# Binding a DUF6948 domain along an exposed strand

A tryptophan, its broad indole ring set in a loop beside a tyrosine, marks this site on a bacterial DUF6948 domain-containing protein. The binder is a 65-residue miniprotein. Every structure and outcome here is computed, and none is measured in an experiment.

Target sequence: MRPVIITTEFRGVFFGYADDTSGDTVILKNARNCIYWSAATGGFLGLAENGPAAGSRIGARVTQIELRKVTSVSEMTKAAVAAWERETTHVG

Starting binder: SREPRYRFKYARIYYDEADDSYNIETKKGRVYNGGKTLEAAKESLRELIAEGEIPEAVLEELEEQ

Modelled complex:
């Protein structure tokens, strides 16, 4: 499994670990959503490149989620993964 | 490049060319994914207003567009 940022139709933005990302549906493990990001983050590609900047709001971990209507898959840098894994949960 | 922008008193919608996607940004600097089209972003803005994240004054401005 590799770390990815997944976007979905109608505002979904998720961090998680996936094997197969080739279809419209992706199963993410140990996933967290991004409720909103701070402007310093630099878009959802910034979530993949650098991780959420200070002021972003990241949801609680879920063991597994099936995301439907996937619109993009972005591979992540090691630094971005570390930043996502350090984020505190703001709402559970 | 020049992308469509919509500026309201407490929020804005703009196209992010790098993401190939629309953003909704509040005056507090919170950015939400607005989706692939301007119409999807406008609908998401209405949802954010209904949820209380964005003041209702923005709805009046949006409907005047």

The starting design, the first lead, lays its fourth strand against target residues I35 to A39. Binder D19 hydrogen-bonds to the backbone of target F44 and L45, while binder E47 and E51, on the first helix, form salt bridges with target R11.

## Trial 1

With Y to G at position 32 and N to Q at position 33 in place, predicted binding falls sharply. The tyrosine packs on target I35 and Y36, and the asparagine on R11, V13 and W37, but the variant finds no reliable pose. Glycine removes a ring and loosens a strand, a plausible cause, though the edits are not tested separately.

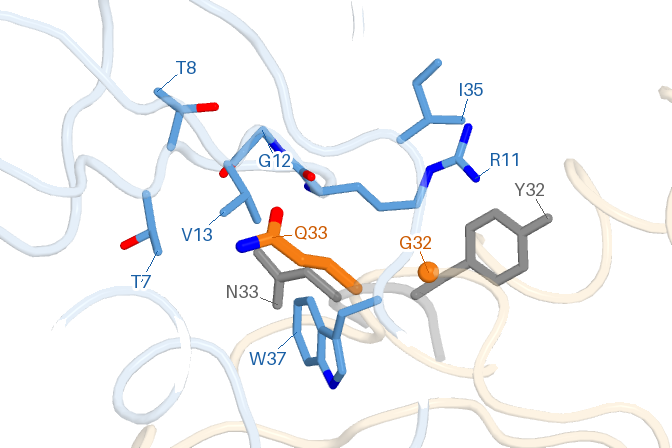
Edits at 32 and 33, overlaid on the earlier pose near target R11, I35 and W37, with old side chains gray, new ones orange and target residues blue. Throughout, dashed lines are the polar contacts of just the one model drawn; only those that persist from model to model count as bonds in the text.

## Trial 2

With N to Q at position 33 and A to L at position 40, modelled binding comes out far stronger than for the current lead. Glutamine keeps the asparagine's packing and, one carbon longer, hydrogen-bonds to the backbone of target T8 and G12. Leucine grazes target E9 and F10, and its helix gains packing on F10 and R11. Both edits are carried forward.

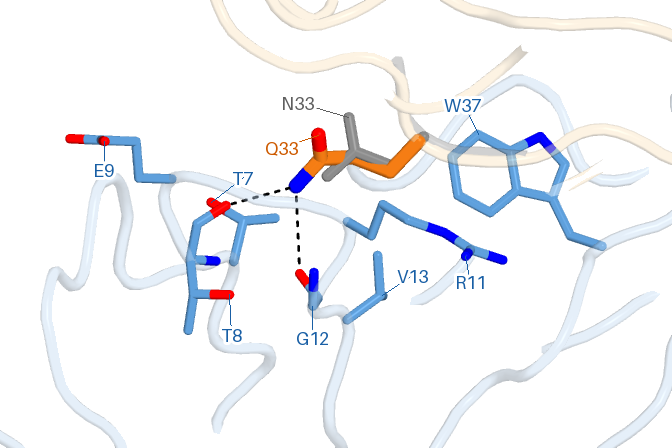
N to Q at 33 beside target T8, G12 and W37.

## Trial 3

Here D to G at position 16, S to K at position 21 and R to Q at position 30 are examined. Predicted binding is greatly diminished. Lysine gains contacts with target T7, F44 and T71, but glutamine lacks the arginine's hydrogen bond to target Y36. Glycine gives up a faint contact, and binder D19 loses its bond to target L45. The two lost bonds may outweigh the gains.

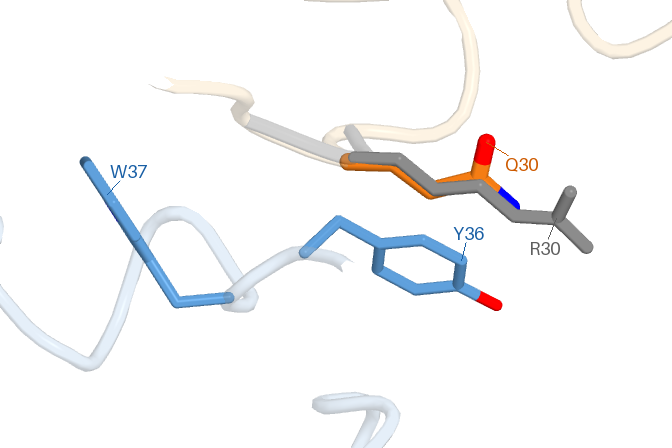
R to Q at 30 beside target Y36 and W37.

## Trial 4

The prediction for A to L at position 18, R to N at position 30 and E to I at position 43 is a large loss. Position 18 still only brushes target L45, and 43 still packs on target F10, though binder E47 leaves that ring. Asparagine rests on target Y36 without a hydrogen bond, again suggesting that arginine's reach matters.

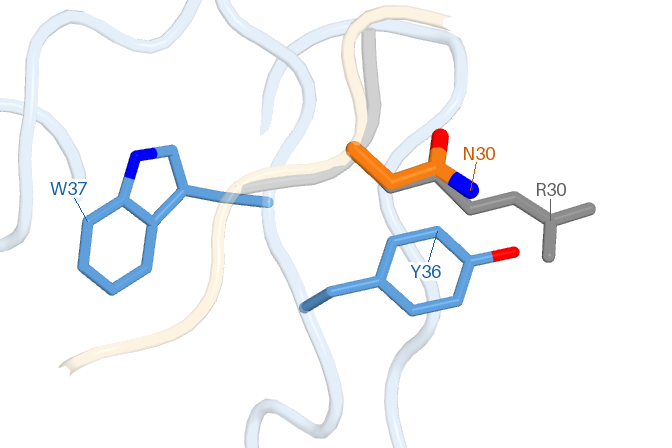
R to N at 30 beside target Y36 and W37.

## Trial 5

Expected affinity after S to H at position 21 and L to V at position 48 stands below that of the current lead. Histidine packs on target F44, which serine scarcely reaches. The shorter valine all but leaves target R11, so lost cover for that arginine is the likelier cost.

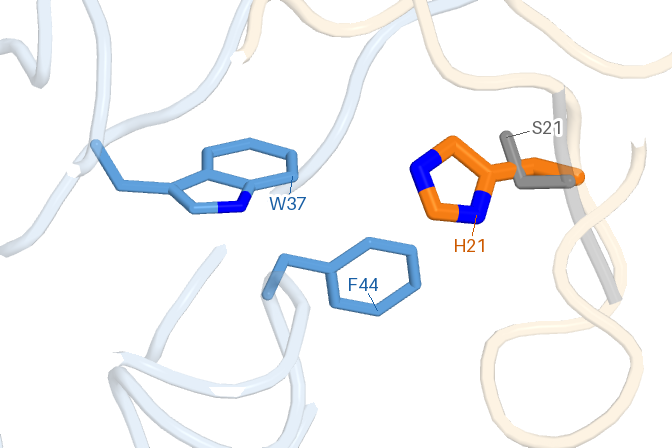
S to H at 21 with target W37 and F44.

## Trial 6

With Y to F at position 15 and S to H at position 21 in place, predicted binding stays about level. Neither ring at 15 makes steady target contact. Histidine packs on target F44 and hydrogen-bonds to T71, which binder K36 now touches too, yet these additions bring no clear benefit.

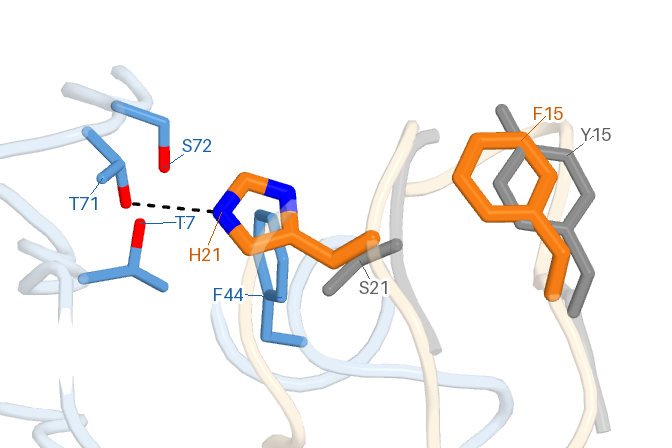
Edits at 15 and 21, with target T7, F44 and T71.

## Trial 7

With S to H at position 21, N to A at position 23 and E to A at position 64, computed binding comes out stronger than for the current lead. Histidine spans target F44 and T71, hydrogen-bonding to the latter. Binder Q33 gains packing on target T7, and binder K36 on T71. Neither alanine contacts the target, and 23 gives up a faint touch on W37. Given trial 6, histidine cannot take sole credit. All three edits are kept.

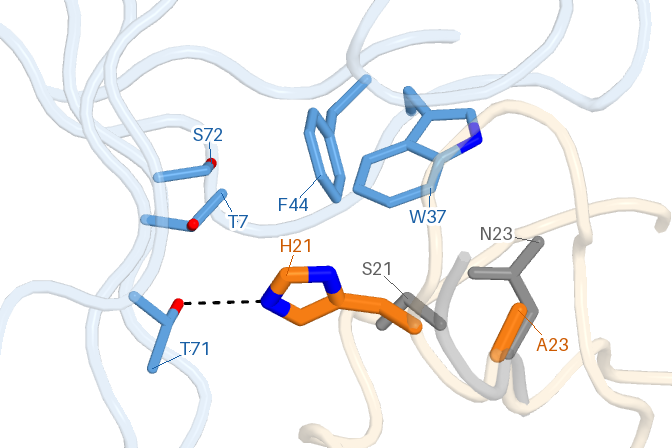
Edits at 21 and 23, with target W37, F44 and T71.

## Trial 8

Here P to V at position 4 and E to A at position 60 are examined. Predicted binding is enhanced, and both join the current lead. Neither position has steady target contact before or after, so contacts do not explain this. Valine suits strands and alanine suits helices, which may steady the binder's fold.

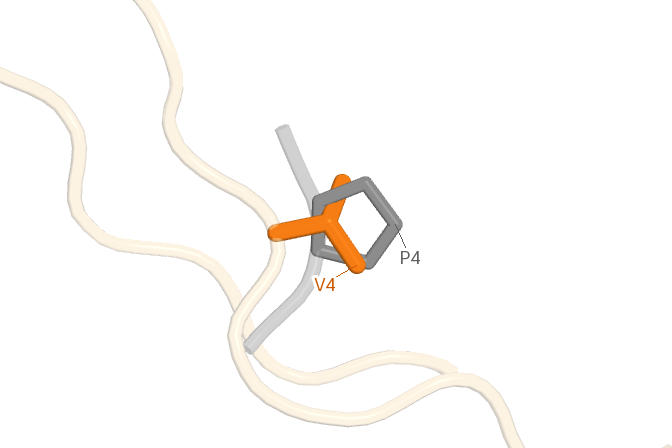
P to V at 4, with no target residue close enough to draw.

## Trial 9

The prediction for V to T at position 31, S to R at position 44 and E to V at position 47 is a steep loss. Threonine keeps the backbone bond to target W37 but loses packing on A39. Arginine brings positive charge close to target R11, while valine abandons the salt bridge to R11 and packing on F10. Repulsion and thinner packing probably combine.

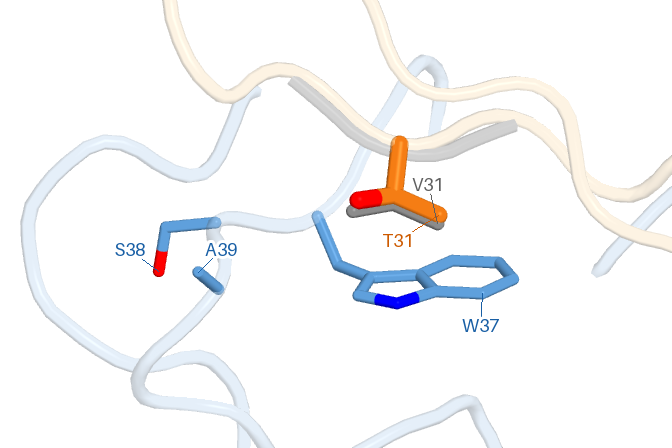
V to T at 31 beside target W37, S38 and A39.

## Trial 10

Modelled affinity after D to L at position 19 and L to A at position 48 stands far below that of the current lead. Leucine packs on target F44 and L45, but its side chain cannot replace aspartate's hydrogen bonds to their backbone. Alanine hardly reaches target R11, and binder E47 loses its salt bridge there. Either edit could be responsible.

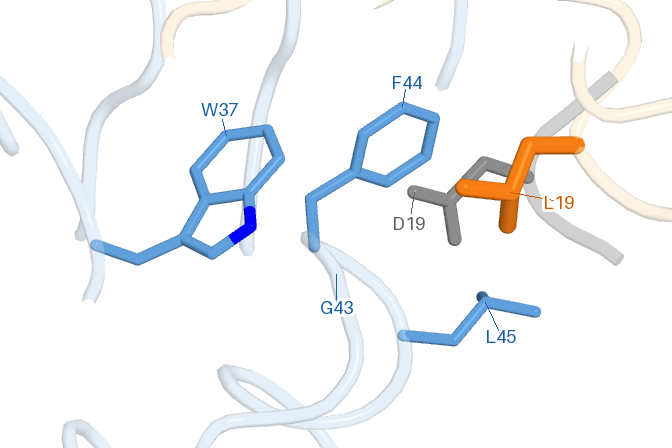
D to L at 19 beside target G43, F44 and L45.

## Trial 11

With G to K at position 29 and L to I at position 40 in place, predicted binding holds roughly steady. Lysine preserves the backbone bond to target A39 and adds packing there. Isoleucine touches target F10 as well as E9, while binder E47 leaves F10. Both positions appear to have room for these side chains.

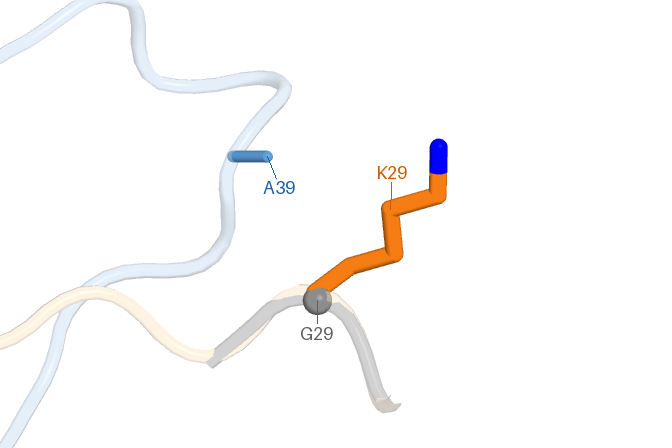
G to K at 29 beside target A39.

## Trial 12

With A to R at position 18 and E to K at position 47, computed binding comes out about equal to the current lead. Arginine packs on target L45, which alanine only skims. Lysine loses the salt bridge and the target F10 contact but still lies against R11. That bridge seems dispensable, unless the gain at 18 masks its loss.

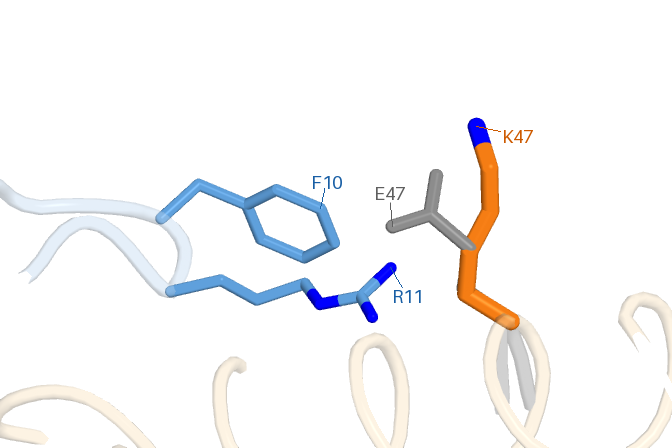
E to K at 47 beside target F10 and R11.

## Trial 13

Here A to E at position 18 and Y to F at position 32 are examined. Predicted binding is essentially unaffected. Glutamate, like alanine, only brushes target L45. Phenylalanine loses target I35 but stays on Y36, suggesting that the ring matters more than the hydroxyl.

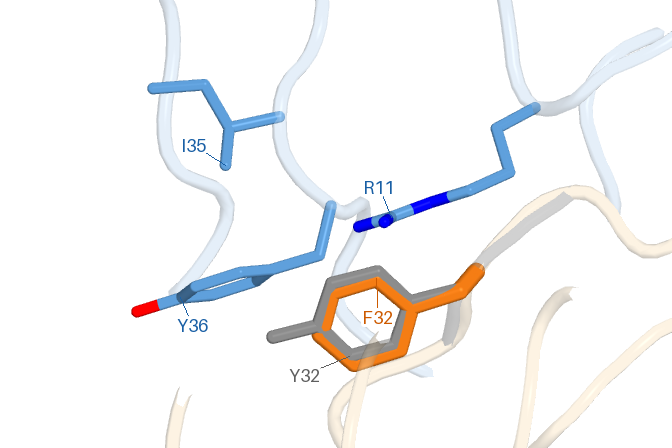
Y to F at 32 with target I35 and Y36.

## Trial 14

The prediction for H to A at position 21 and Q to N at position 33 is a loss. Alanine retains target F44 but lets go of T71. Asparagine still bonds to the backbone of target G12, yet loses the T8 bond and T7 packing. Both side chains are shorter, and the cost cannot be divided between them.

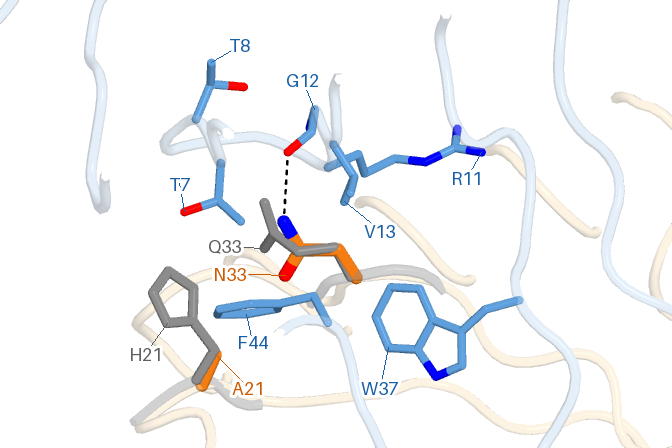
Edits at 21 and 33, with target T8, G12 and F44.

## Trial 15

Expected affinity after D to Q at position 19, Q to N at position 33 and K to L at position 36 stands far below that of the current lead. Glutamine retains the bonds to target F44 and L45, and leucine adds packing and a backbone bond to target E9. Asparagine again loses target T7 and T8, and binder V31 slips off target A39. The contacts only partly explain so large a drop.

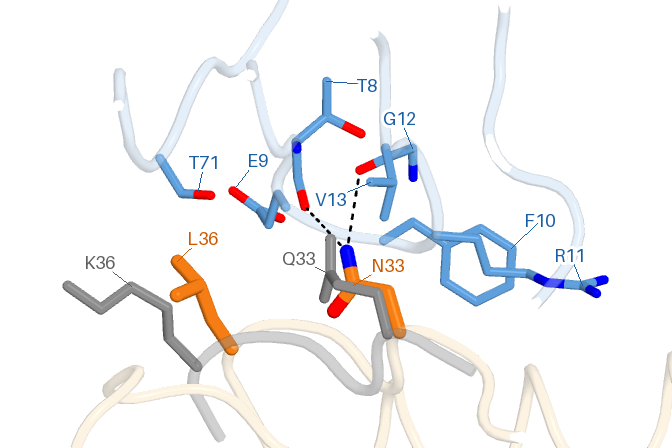
Edits at 33 and 36, with target T8, E9 and T71.

## Trial 16

With D to E at position 16 and G to L at position 29 in place, predicted binding stays about level. Either acid only grazes target G43. Leucine keeps the backbone bond to target A39 and packs on it, while binder Y32 leaves target I35. Position 29 seems to work mainly through its backbone.

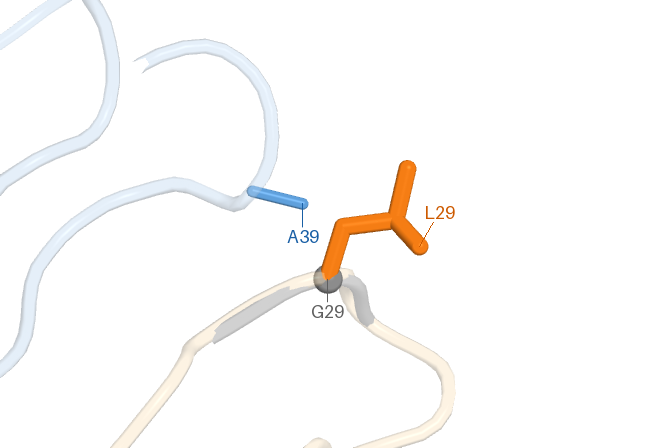
G to L at 29 beside target A39.

## Trial 17

With V to L at position 31 and L to A at position 40, modelled binding comes out far weaker than for the current lead. Leucine keeps valine's contacts, but binder G29 loses its backbone bond to target A39. Alanine leaves target E9, and binder E43 and E47 leave F10. Both the strand and the helix may be seated less well.

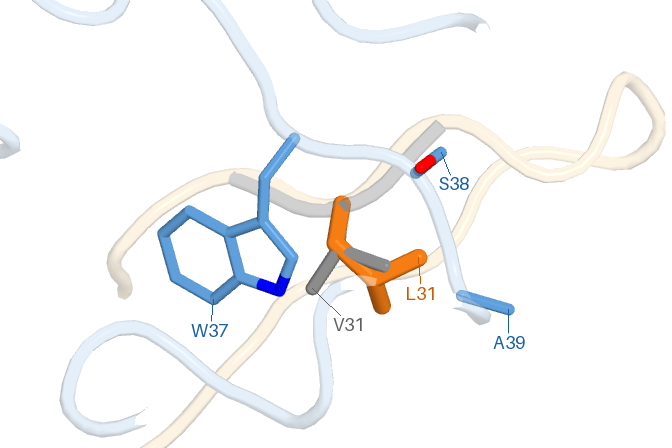
V to L at 31 beside target W37, S38 and A39.

## What this target wants

The best design comes from trial 8 and is predicted to bind far better than the start, with a confidently modelled interface. It carries V4, H21, A23, Q33, L40, A60 and A64.

Final binder: SREVRYRFKYARIYYDEADDHYAIETKKGRVYQGGKTLELAKESLRELIAEGEIPEAVLAELEAQ

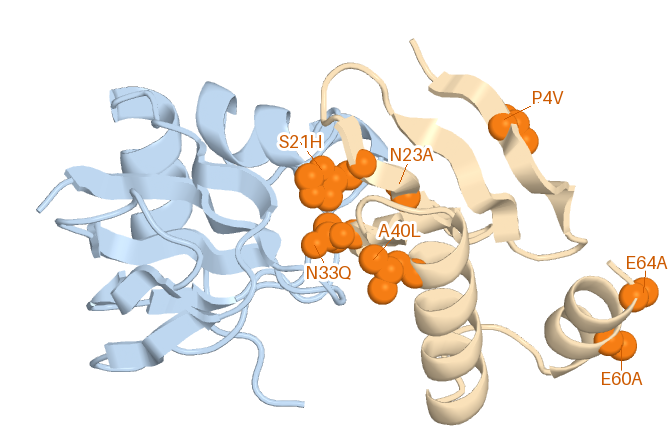
The final complex, with target pale blue, binder pale orange and side chains that differ from the start as orange spheres.

The predictions favor a strand whose backbone pairs with target A39 and W37 through positions 29 and 31, with valine at 31. Arginine at 30 and an aromatic ring at 32 engage target Y36, and glutamine at 33 reaches the backbone of target T8 and G12. Aspartate at 19 bonds to the backbone of target F44 and L45, while histidine at 21 links F44 and T71. On the helix, they favor leucine or isoleucine at 40 near target E9 and F10, and leucine at 48 against R11, with glutamate at 51 supplying a salt bridge.

Positions 18 and 29 accept varied side chains, and 47 can tolerate lysine. The predictions argue against shorter side chains at 30, 33, 40 or 48, glycine at 32, threonine or leucine at 31, replacing aspartate at 19, and arginine at 44. Because every trial combines edits, each of these preferences is an inference.